Recognition of a Moraxella adhesin domain by a helical minibinder

A protein surface that mixes aromatic rings with acidic and polar groups poses a double problem: a partner must cover the rings without stripping the polar groups of water and leaving them unpaired. The Surface-adhesin protein E-like domain-containing protein from Moraxella presented such a site, formed mostly by strands and loops, to a 94-residue minibinder. All structures and shifts in binding described here came from computation, and none was checked by experiment.

Target sequence: MTRLYPIALMLMTALTALPAQAADWRYILTDSDNMTIHVDYDSLKRHSFTSGGRYYTAWTKWTYPSAQKTYDGKLYRETKDFQYFDCSNQKWDFDAVYYYTSTGQQVDSATQTVSTTSSATWQRMIPDSIGAATLDSVCSLARQKFGSI

Starting binder sequence: MRDFEELDLEELRFSSPEEVREFLRELIDFLEESGGDEEAEKLVQRILVQVMEEFEDREEFFEFLDELEEEDEELAEKVRRLAFLAEIKRKGIF

A model of the two together, with the target as the first chain:
């Protein structure tokens, strides 16, 4: 009856051995309307196109200072987007977006197919756009995390 | 039937809401006949972004969709779903 410490210690050790599953949100930019963008550094991964070359994927988080509306009028303050980055060709796409209230309740989502054969059908970045700045920042982080492209 | 693959997006113009409605119906038909082909989906998204740019702002376009819903609920829902994707792409450009 006095040997409960070994069991409690093992449970405590097991809990401390489990990896934390929190995102590592890194700030990227704030635009002129005070919208902010972060990228989850832990989700940042390197891939190869089947045609050759490399691309990266990561979650990004877009946070708005005021309520925004979806196309059917649902209110949100934040999105999480799963994005695809071609650093060499300056191309970008996404396959999922999730919409959240300021308290973290999901109110909507959208998905689409993204080709991983090549970035031929991906979106070309407009110079000096928010998209171009985001791509540049993510590509800098990818060089830091994985080495040269 | 329009040839959306050869459409000049920079010269896209509409004289009336009825023209926009009929254009959108043809666009949706094109997408559905493609069976959801990736190139067709991306083309449709790019065209829809251009259609949305013909409106003064986002709110004016969604008011148009509310009016469209009164006349053709199924078409309006399909266009709203595509506008959802097109809006995300616009955010990534801006």
């Amino acid at each position: 009856m006095t040997r409960l410490y070994p069991i409690a210690l093992m449970l405590m050790t097991a809990l401390t051995a489990l990896p934390a599953q929190a995102a590592d949100w890194r700030y990227i930019l704030t635009d002129s309307d005070n919208m902010t963008i972060h990228v989850d550094y832990d989700s940042l991964k390197r891939h190869s196109f089947t045609s050759g070359g490399r691309y990266y994927t990561a979650w990004t988080k877009w946070t708005y200072p005021s309520a925004q509306k979806t196309y059917d009028g649902k209110l949100y303050r934040e999105t999480k987007d799963f994005q695809y980055f071609d650093c060499s060709n300056q191309k970008w796409d996404f396959d999922a977006v999730y919409y959240y209230t300021s308290t973290g309740q999901q109110v909507d989502s959208a998905t689409q197919t993204v080709s991983t054969t090549s970035s031929a059908t991906w979106q070309r970045m407009i110079p000096d756009s928010i998209g171009a700045a985001t791509l540049d920042s993510v590509c800098s982080l990818a060089r830091q995390k994985f080495g040269s492209i | 039937m329009r040839d959306f693959e050869e459409l000049d997006l920079e010269e896209l113009r509409f004289s009336s809401p009825e023209e926009v409605r009929e254009f959108l119906r043809e666009l949706i038909d094109f997408l559905e006949e493609s069976g959801g082909d990736e190139e067709a989906e991306k083309l449709v998204q790019r065209i829809l972004v251009q259609v949305m740019e013909e409106f003064e702002d986002r709110e004016e376009f969604f008011e148009f969709l509310d009016e469209l819903e009164e006349e053709d609920e199924e078409l309006a829902e399909k266009v709203r779903r595509l506008a959802f994707l097109a809006e995300i792409k616009r955010k990534g450009i801006f």

Every mutation was made in the binder. Each mutant was built from, and compared with, the best design up to that point, called the reference.

The first mutant, p.Lys89Asn+p.Lys91Leu, replaced two lysines in helix 4. Lys89 had formed a salt bridge with target Asp93, and Lys91 a hydrogen bond with target Tyr64. Predicted affinity fell. No reliable bound arrangement emerged, so the new contacts were unknown. Losing both positive charges beside an acidic surface may have been responsible, but the two mutations could not be judged separately.

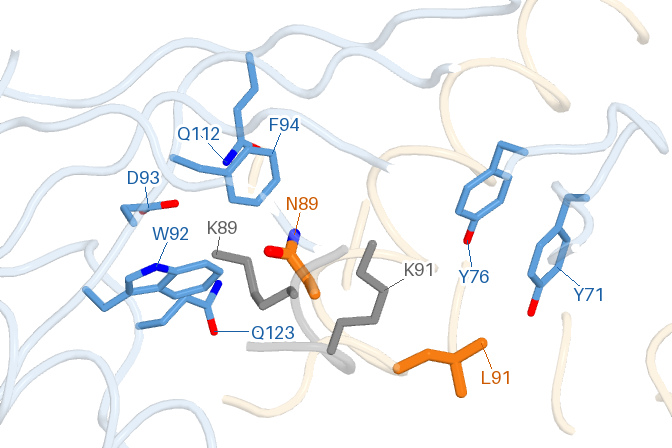
The p.Lys89Asn+p.Lys91Leu site near target Trp92, Asp93 and Phe94, with old side chains in gray, new ones in orange and target residues in blue. Throughout, dashed lines are the polar contacts of just the one model drawn; some don't hold up in repeat predictions, and the text doesn't count them.

In p.Glu77Met+p.Arg80Leu, also in helix 4, Glu77 had lacked a lasting target contact, while Arg80 had hydrogen-bonded to the backbone of target Tyr71. The predicted effect was negative, and the binder's placement was again uncertain. A leucine side chain cannot donate that hydrogen bond, which offered a possible explanation, although the methionine could also have contributed.

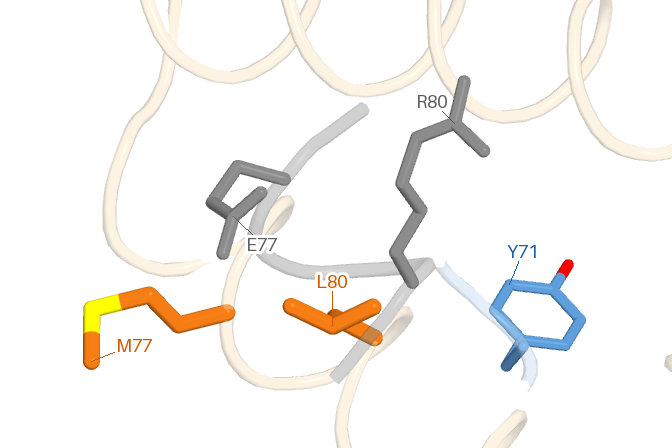
The p.Glu77Met+p.Arg80Leu site with target Tyr71.

The mutation p.Lys91Arg altered only the lysine that bonded to target Tyr64. Predicted affinity rose sharply, and this mutant became the reference. Arginine kept the Tyr64 bond and added a hydrogen bond to Thr79, a salt bridge with Asp81 and packing against Trp62, all on target strands. Its flat guanidinium group can donate hydrogen bonds in several directions, which probably suited this cluster better than lysine's single ammonium group.

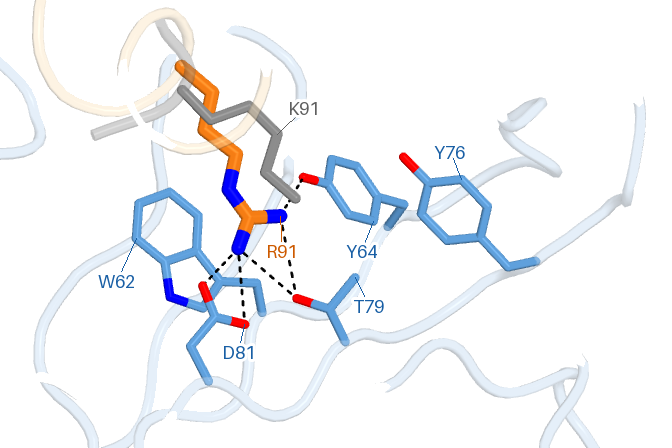
The p.Lys91Arg site with target Trp62, Tyr64, Thr79 and Asp81.

At the end of helix 4, p.Ile93Val shortened a side chain that lay against target Gln123 and Ile126. The predicted effect was strongly negative. Valine touched the same residues, so local contacts did not explain the size of the change. Elsewhere, binder Arg91 lost its bond to target Thr79 and binder Lys42 its bond to the backbone of target Thr113, suggesting that the smaller side chain let the binder settle differently.

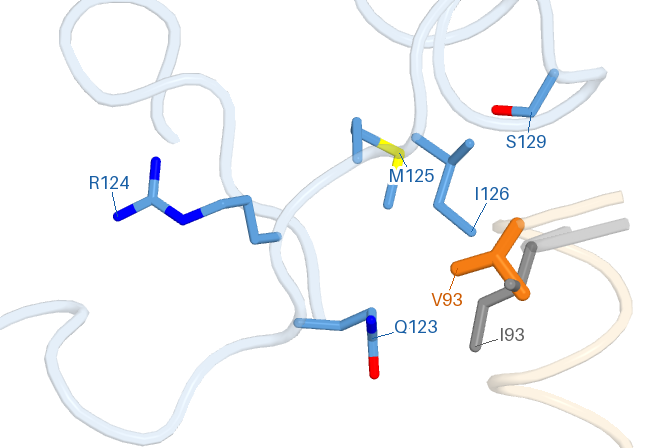
The p.Ile93Val site with target Gln123, Ile126 and Ser129.

Within the same helix, p.Ile88Tyr replaced an isoleucine resting on target Phe94 and Val97. Predicted affinity dropped steeply. Tyrosine retained those partners and hydrogen-bonded to target Asp81, but the binder adopted a different pose. The ring was probably too bulky for the original fit, and a new hydrogen bond did not compensate.

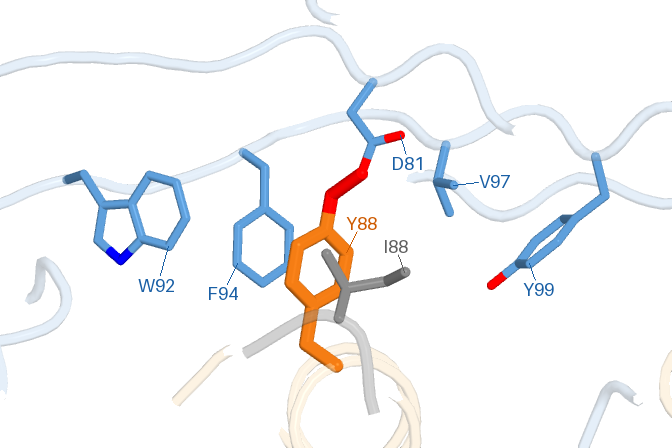
The p.Ile88Tyr site with target Asp81, Phe94 and Val97.

The mutation p.Gly92Glu added a side chain in helix 4 where only the backbone had bonded to target Ser129 and Gly131. Its predicted effect was positive, and it was carried into the reference. Glutamate preserved the backbone bonds, packed against target Trp62, Trp92 and Gly131, and hydrogen-bonded to target Gln83. It apparently filled vacant space and found a polar partner for its tip, outweighing the loss of the salt bridge between binder Lys89 and target Asp93.

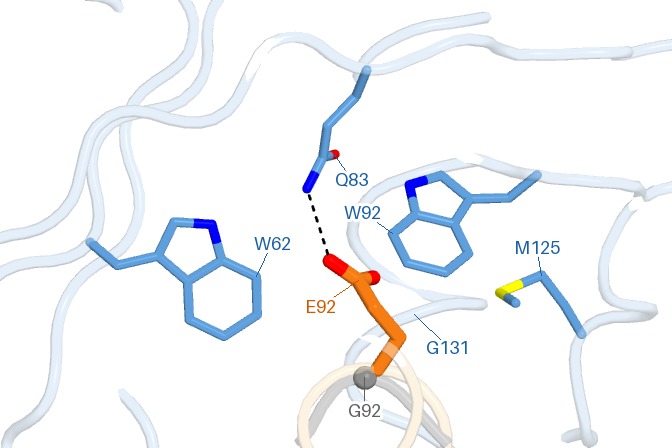
The p.Gly92Glu site with target Trp62, Gln83, Trp92 and Gly131.

Next came p.Phe84Met+p.Phe94Gln. Binder Phe84, in helix 4, had contacted target Thr70, Tyr71, Asp72, Tyr99, Asp108 and Ala110, whereas the terminal Phe94 had only grazed target Ile130. Predicted affinity rose, making this double mutant the reference. Met84 kept to Tyr71, Tyr99 and Ala110, Gln94 formed a main-chain hydrogen bond with Ile130, and the Lys89 salt bridge returned. A flexible methionine may have fitted the nonpolar surface without crowding the aspartates, and glutamine may have suited an exposed terminus, but neither mutation could be credited alone.

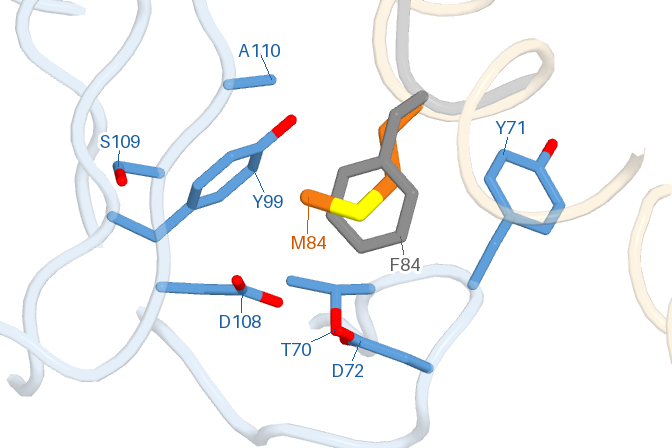
The p.Phe84Met site with target Tyr71, Asp72, Tyr99, Asp108 and Ala110.

In helix 2, p.Lys42Ser replaced a lysine that paired with target Asp93 and hydrogen-bonded to target Gln112 and the Thr113 backbone. Here the predicted effect was negative. Serine bonded instead to the backbone of target Thr121, and binder Glu38 lost its hydrogen bonds to target Ser115 and Thr121. Lysine's reach and charge seemed to hold this polar network together.

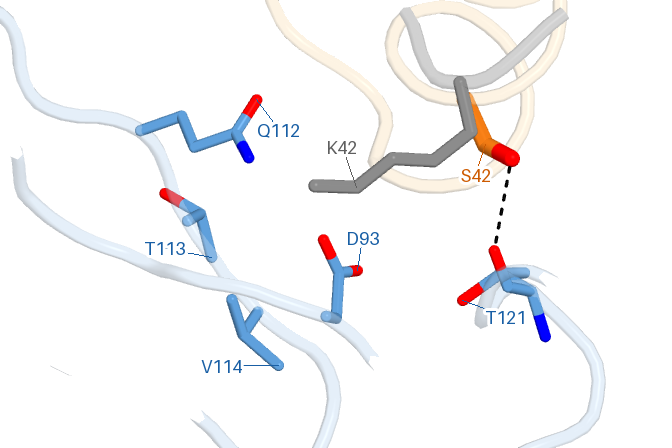
The p.Lys42Ser site with target Asp93, Gln112, Thr113 and Thr121.

The helix 3 mutation p.Phe62Met exchanged a ring that lay along target Lys69, Thr70 and Tyr71. A fall in predicted affinity followed. Methionine no longer touched Thr70, and binder Met84 lost contact with Tyr71. Although binder Arg81 gained a salt bridge with target Asp108, the broad, rigid ring probably supported the target loop better.

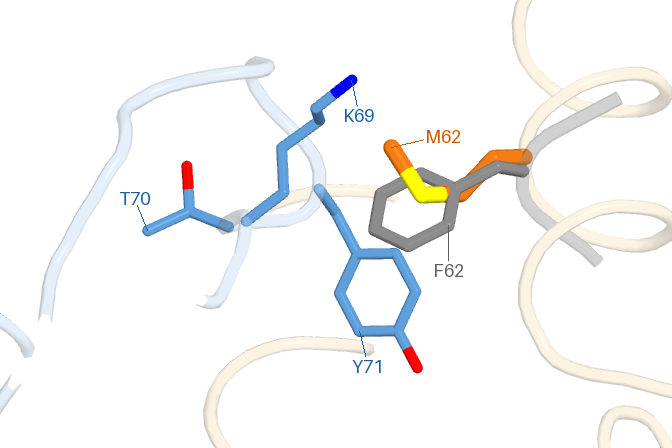
The p.Phe62Met site with target Lys69, Thr70 and Tyr71.

With p.Arg81Lys, the change was to a helix 4 arginine that had no persistent partner in the reference. Predicted affinity was essentially unchanged, and the reference stood. Lysine likewise found no steady contact, as might be expected of a charge-preserving exchange outside the interface.

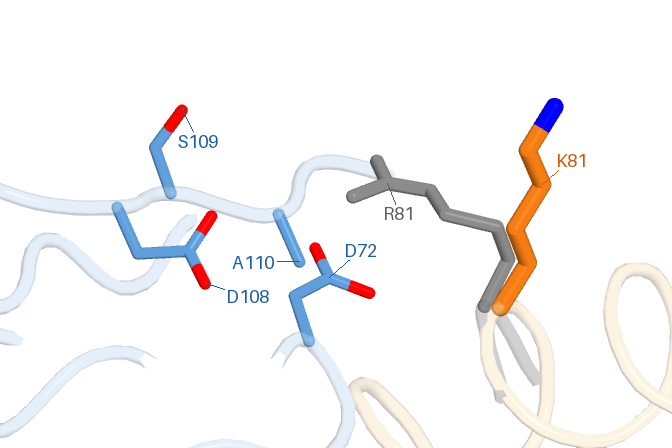
The p.Arg81Lys site with target Asp72, Asp108, Ser109 and Ala110.

Nearby, p.Ala83Ser added a hydroxyl to an alanine that touched target Tyr71. The predicted effect was neutral, and alanine was retained. Serine made the same contact, presumably because it was small enough for the space.

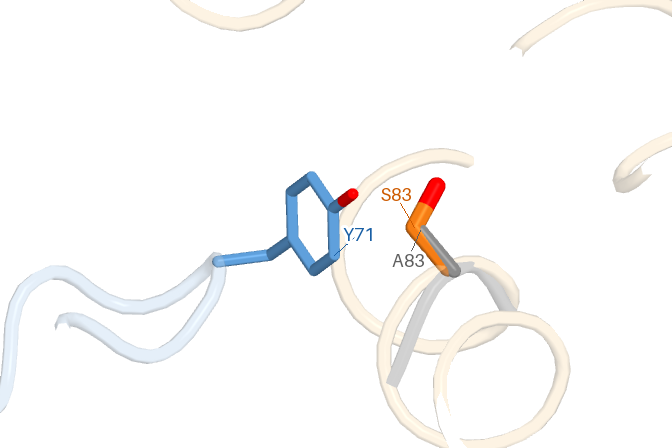
The p.Ala83Ser site with target Tyr71.

The mutation p.Ala83Asp put a carboxylate at that same point of contact with target Tyr71. Predicted affinity declined. Aspartate did not stay against the ring, binder Met52 and Phe61 also lost it, and binder Arg58 lost its bond to the backbone of target Lys69. Since serine had been tolerated, charge or added size was a likelier cause than polarity alone.

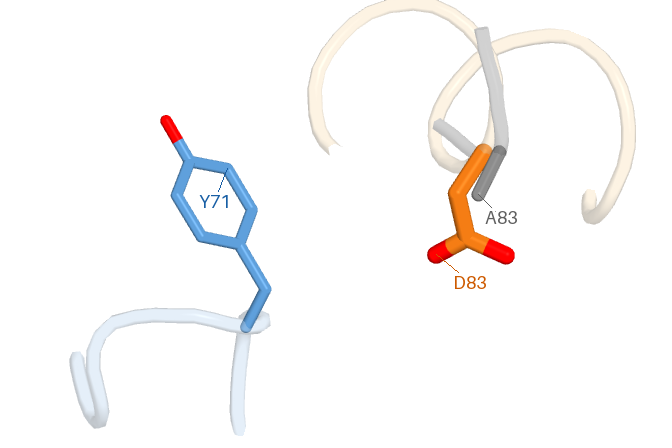
The p.Ala83Asp site with target Tyr71.

In helix 2, p.Glu39Gln removed the charge from a residue that brushed target Thr121. No appreciable change in affinity was predicted, and the mutation was not kept. Glutamine made the same glancing contact, suggesting that this charge mattered little.

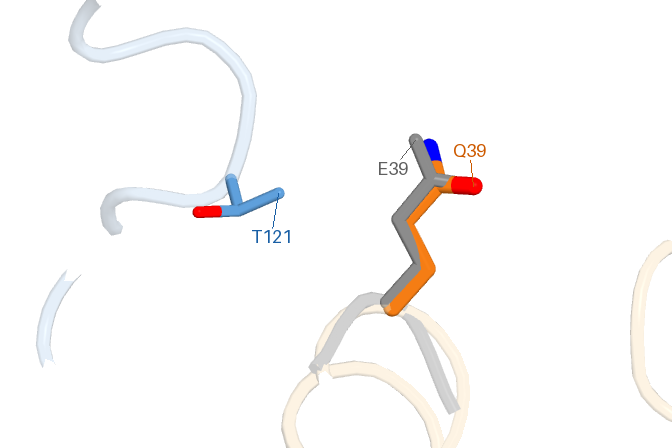
The p.Glu39Gln site with target Thr121.

The mutant p.Glu38Arg+p.Arg46Lys changed two residues of that helix. Glu38 had packed against target Ser115 and hydrogen-bonded to its backbone and to target Thr121, while Arg46 had skimmed target Thr121 and Gln123. The predicted effect was severely negative. Lys46 had no steady partner, and Arg38 touched Thr121 and paired with target Asp93, as binder Lys42 lost its bonds to Asp93, Gln112 and Thr113. Arginine may have displaced the lysine from its network, although a contribution from position 46 could not be excluded.

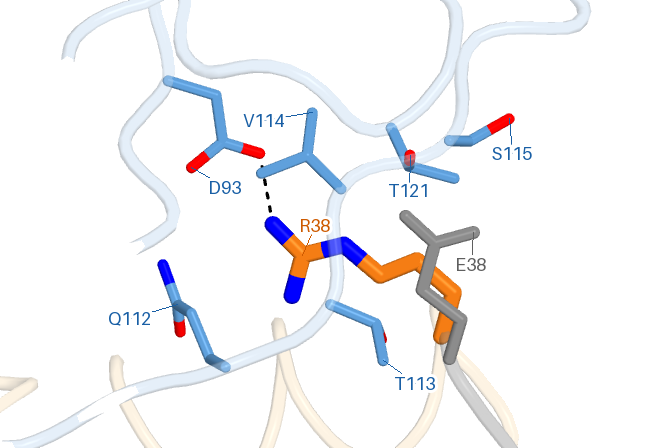
The p.Glu38Arg site with target Asp93, Gln112, Ser115 and Thr121.

In helix 4, p.Lys89Ser shortened a lysine that lay across target Trp92 and Phe94 and paired with target Asp93. Predicted affinity went down. Ser89 made only a backbone hydrogen bond to target Gln123, and binder Lys42 lost its bonds to target Gln112 and Thr113. Lysine had probably served two purposes, covering the rings with its hydrocarbon chain and meeting the acid with its tip.

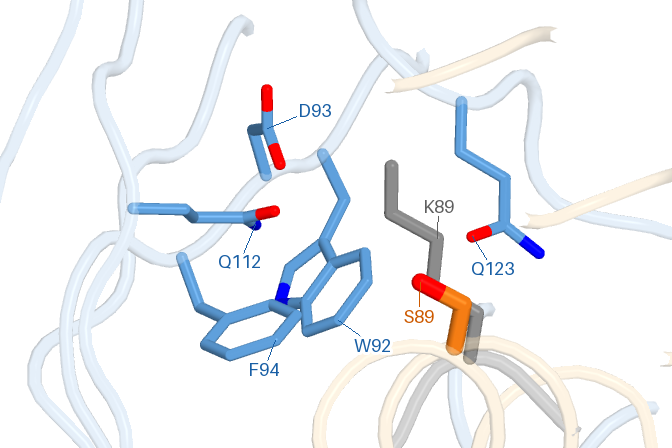
The p.Lys89Ser site with target Trp92, Asp93, Phe94 and Gln123.

The mutation p.Glu38Asp shortened the helix 2 glutamate that engaged target Ser115 and Thr121, while preserving its charge. The predicted effect was negligible, so glutamate stayed. Aspartate kept only the Thr121 hydrogen bond, implying that the Ser115 contacts were dispensable when the acid remained.

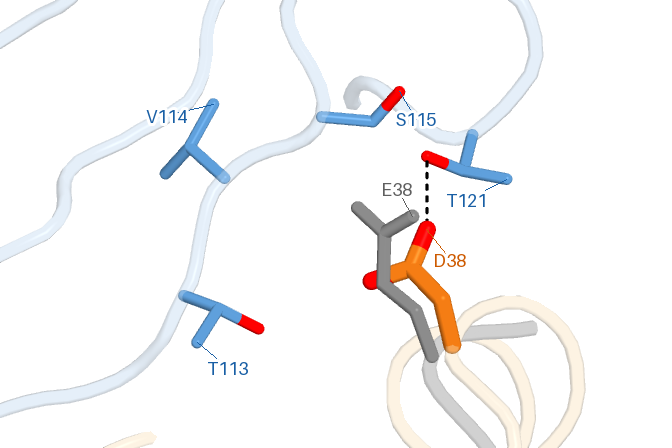
The p.Glu38Asp site with target Ser115 and Thr121.

The best design overall was therefore p.Phe84Met+p.Lys91Arg+p.Gly92Glu+p.Phe94Gln. Its interface was modelled with confidence, and its predicted affinity was far above that of the starting binder.

Final binder sequence: MRDFEELDLEELRFSSPEEVREFLRELIDFLEESGGDEEAEKLVQRILVQVMEEFEDREEFFEFLDELEEEDEELAEKVRRLAMLAEIKRREIQ

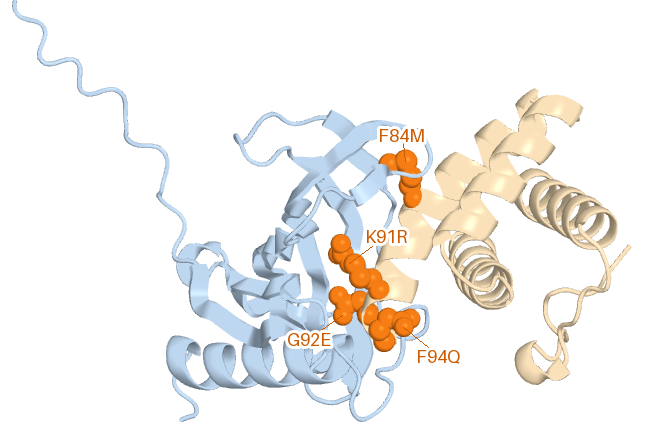
The final complex, with the target in pale blue, the binder in pale orange and side chains that differ from the start as orange spheres.

The predictions favored an interface carried mainly by binder helix 4: arginine at 91 for target Tyr64, Thr79 and Asp81, glutamate at 92 for the target tryptophans and Gln83, and isoleucines at 88 and 93 for the nonpolar patches. Methionine at 84 and glutamine at 94 were favored as a pair. Target Asp93 was best met by long cationic side chains, the lysines at binder positions 42 and 89, with an acid of either length nearby at 38. Around target Tyr71, the models preferred phenylalanine at binder position 62 and a small, uncharged residue at 83, with Arg80 retained on less direct evidence. Binder positions 39 and 81 tolerated conservative changes. The changes to avoid were tyrosine at 88, shorter side chains at 42, 89 or 93, aspartate at 83 and, probably, a positive charge at 38. New contacts were generally favored when they added to the existing ones without disturbing the binder's fit.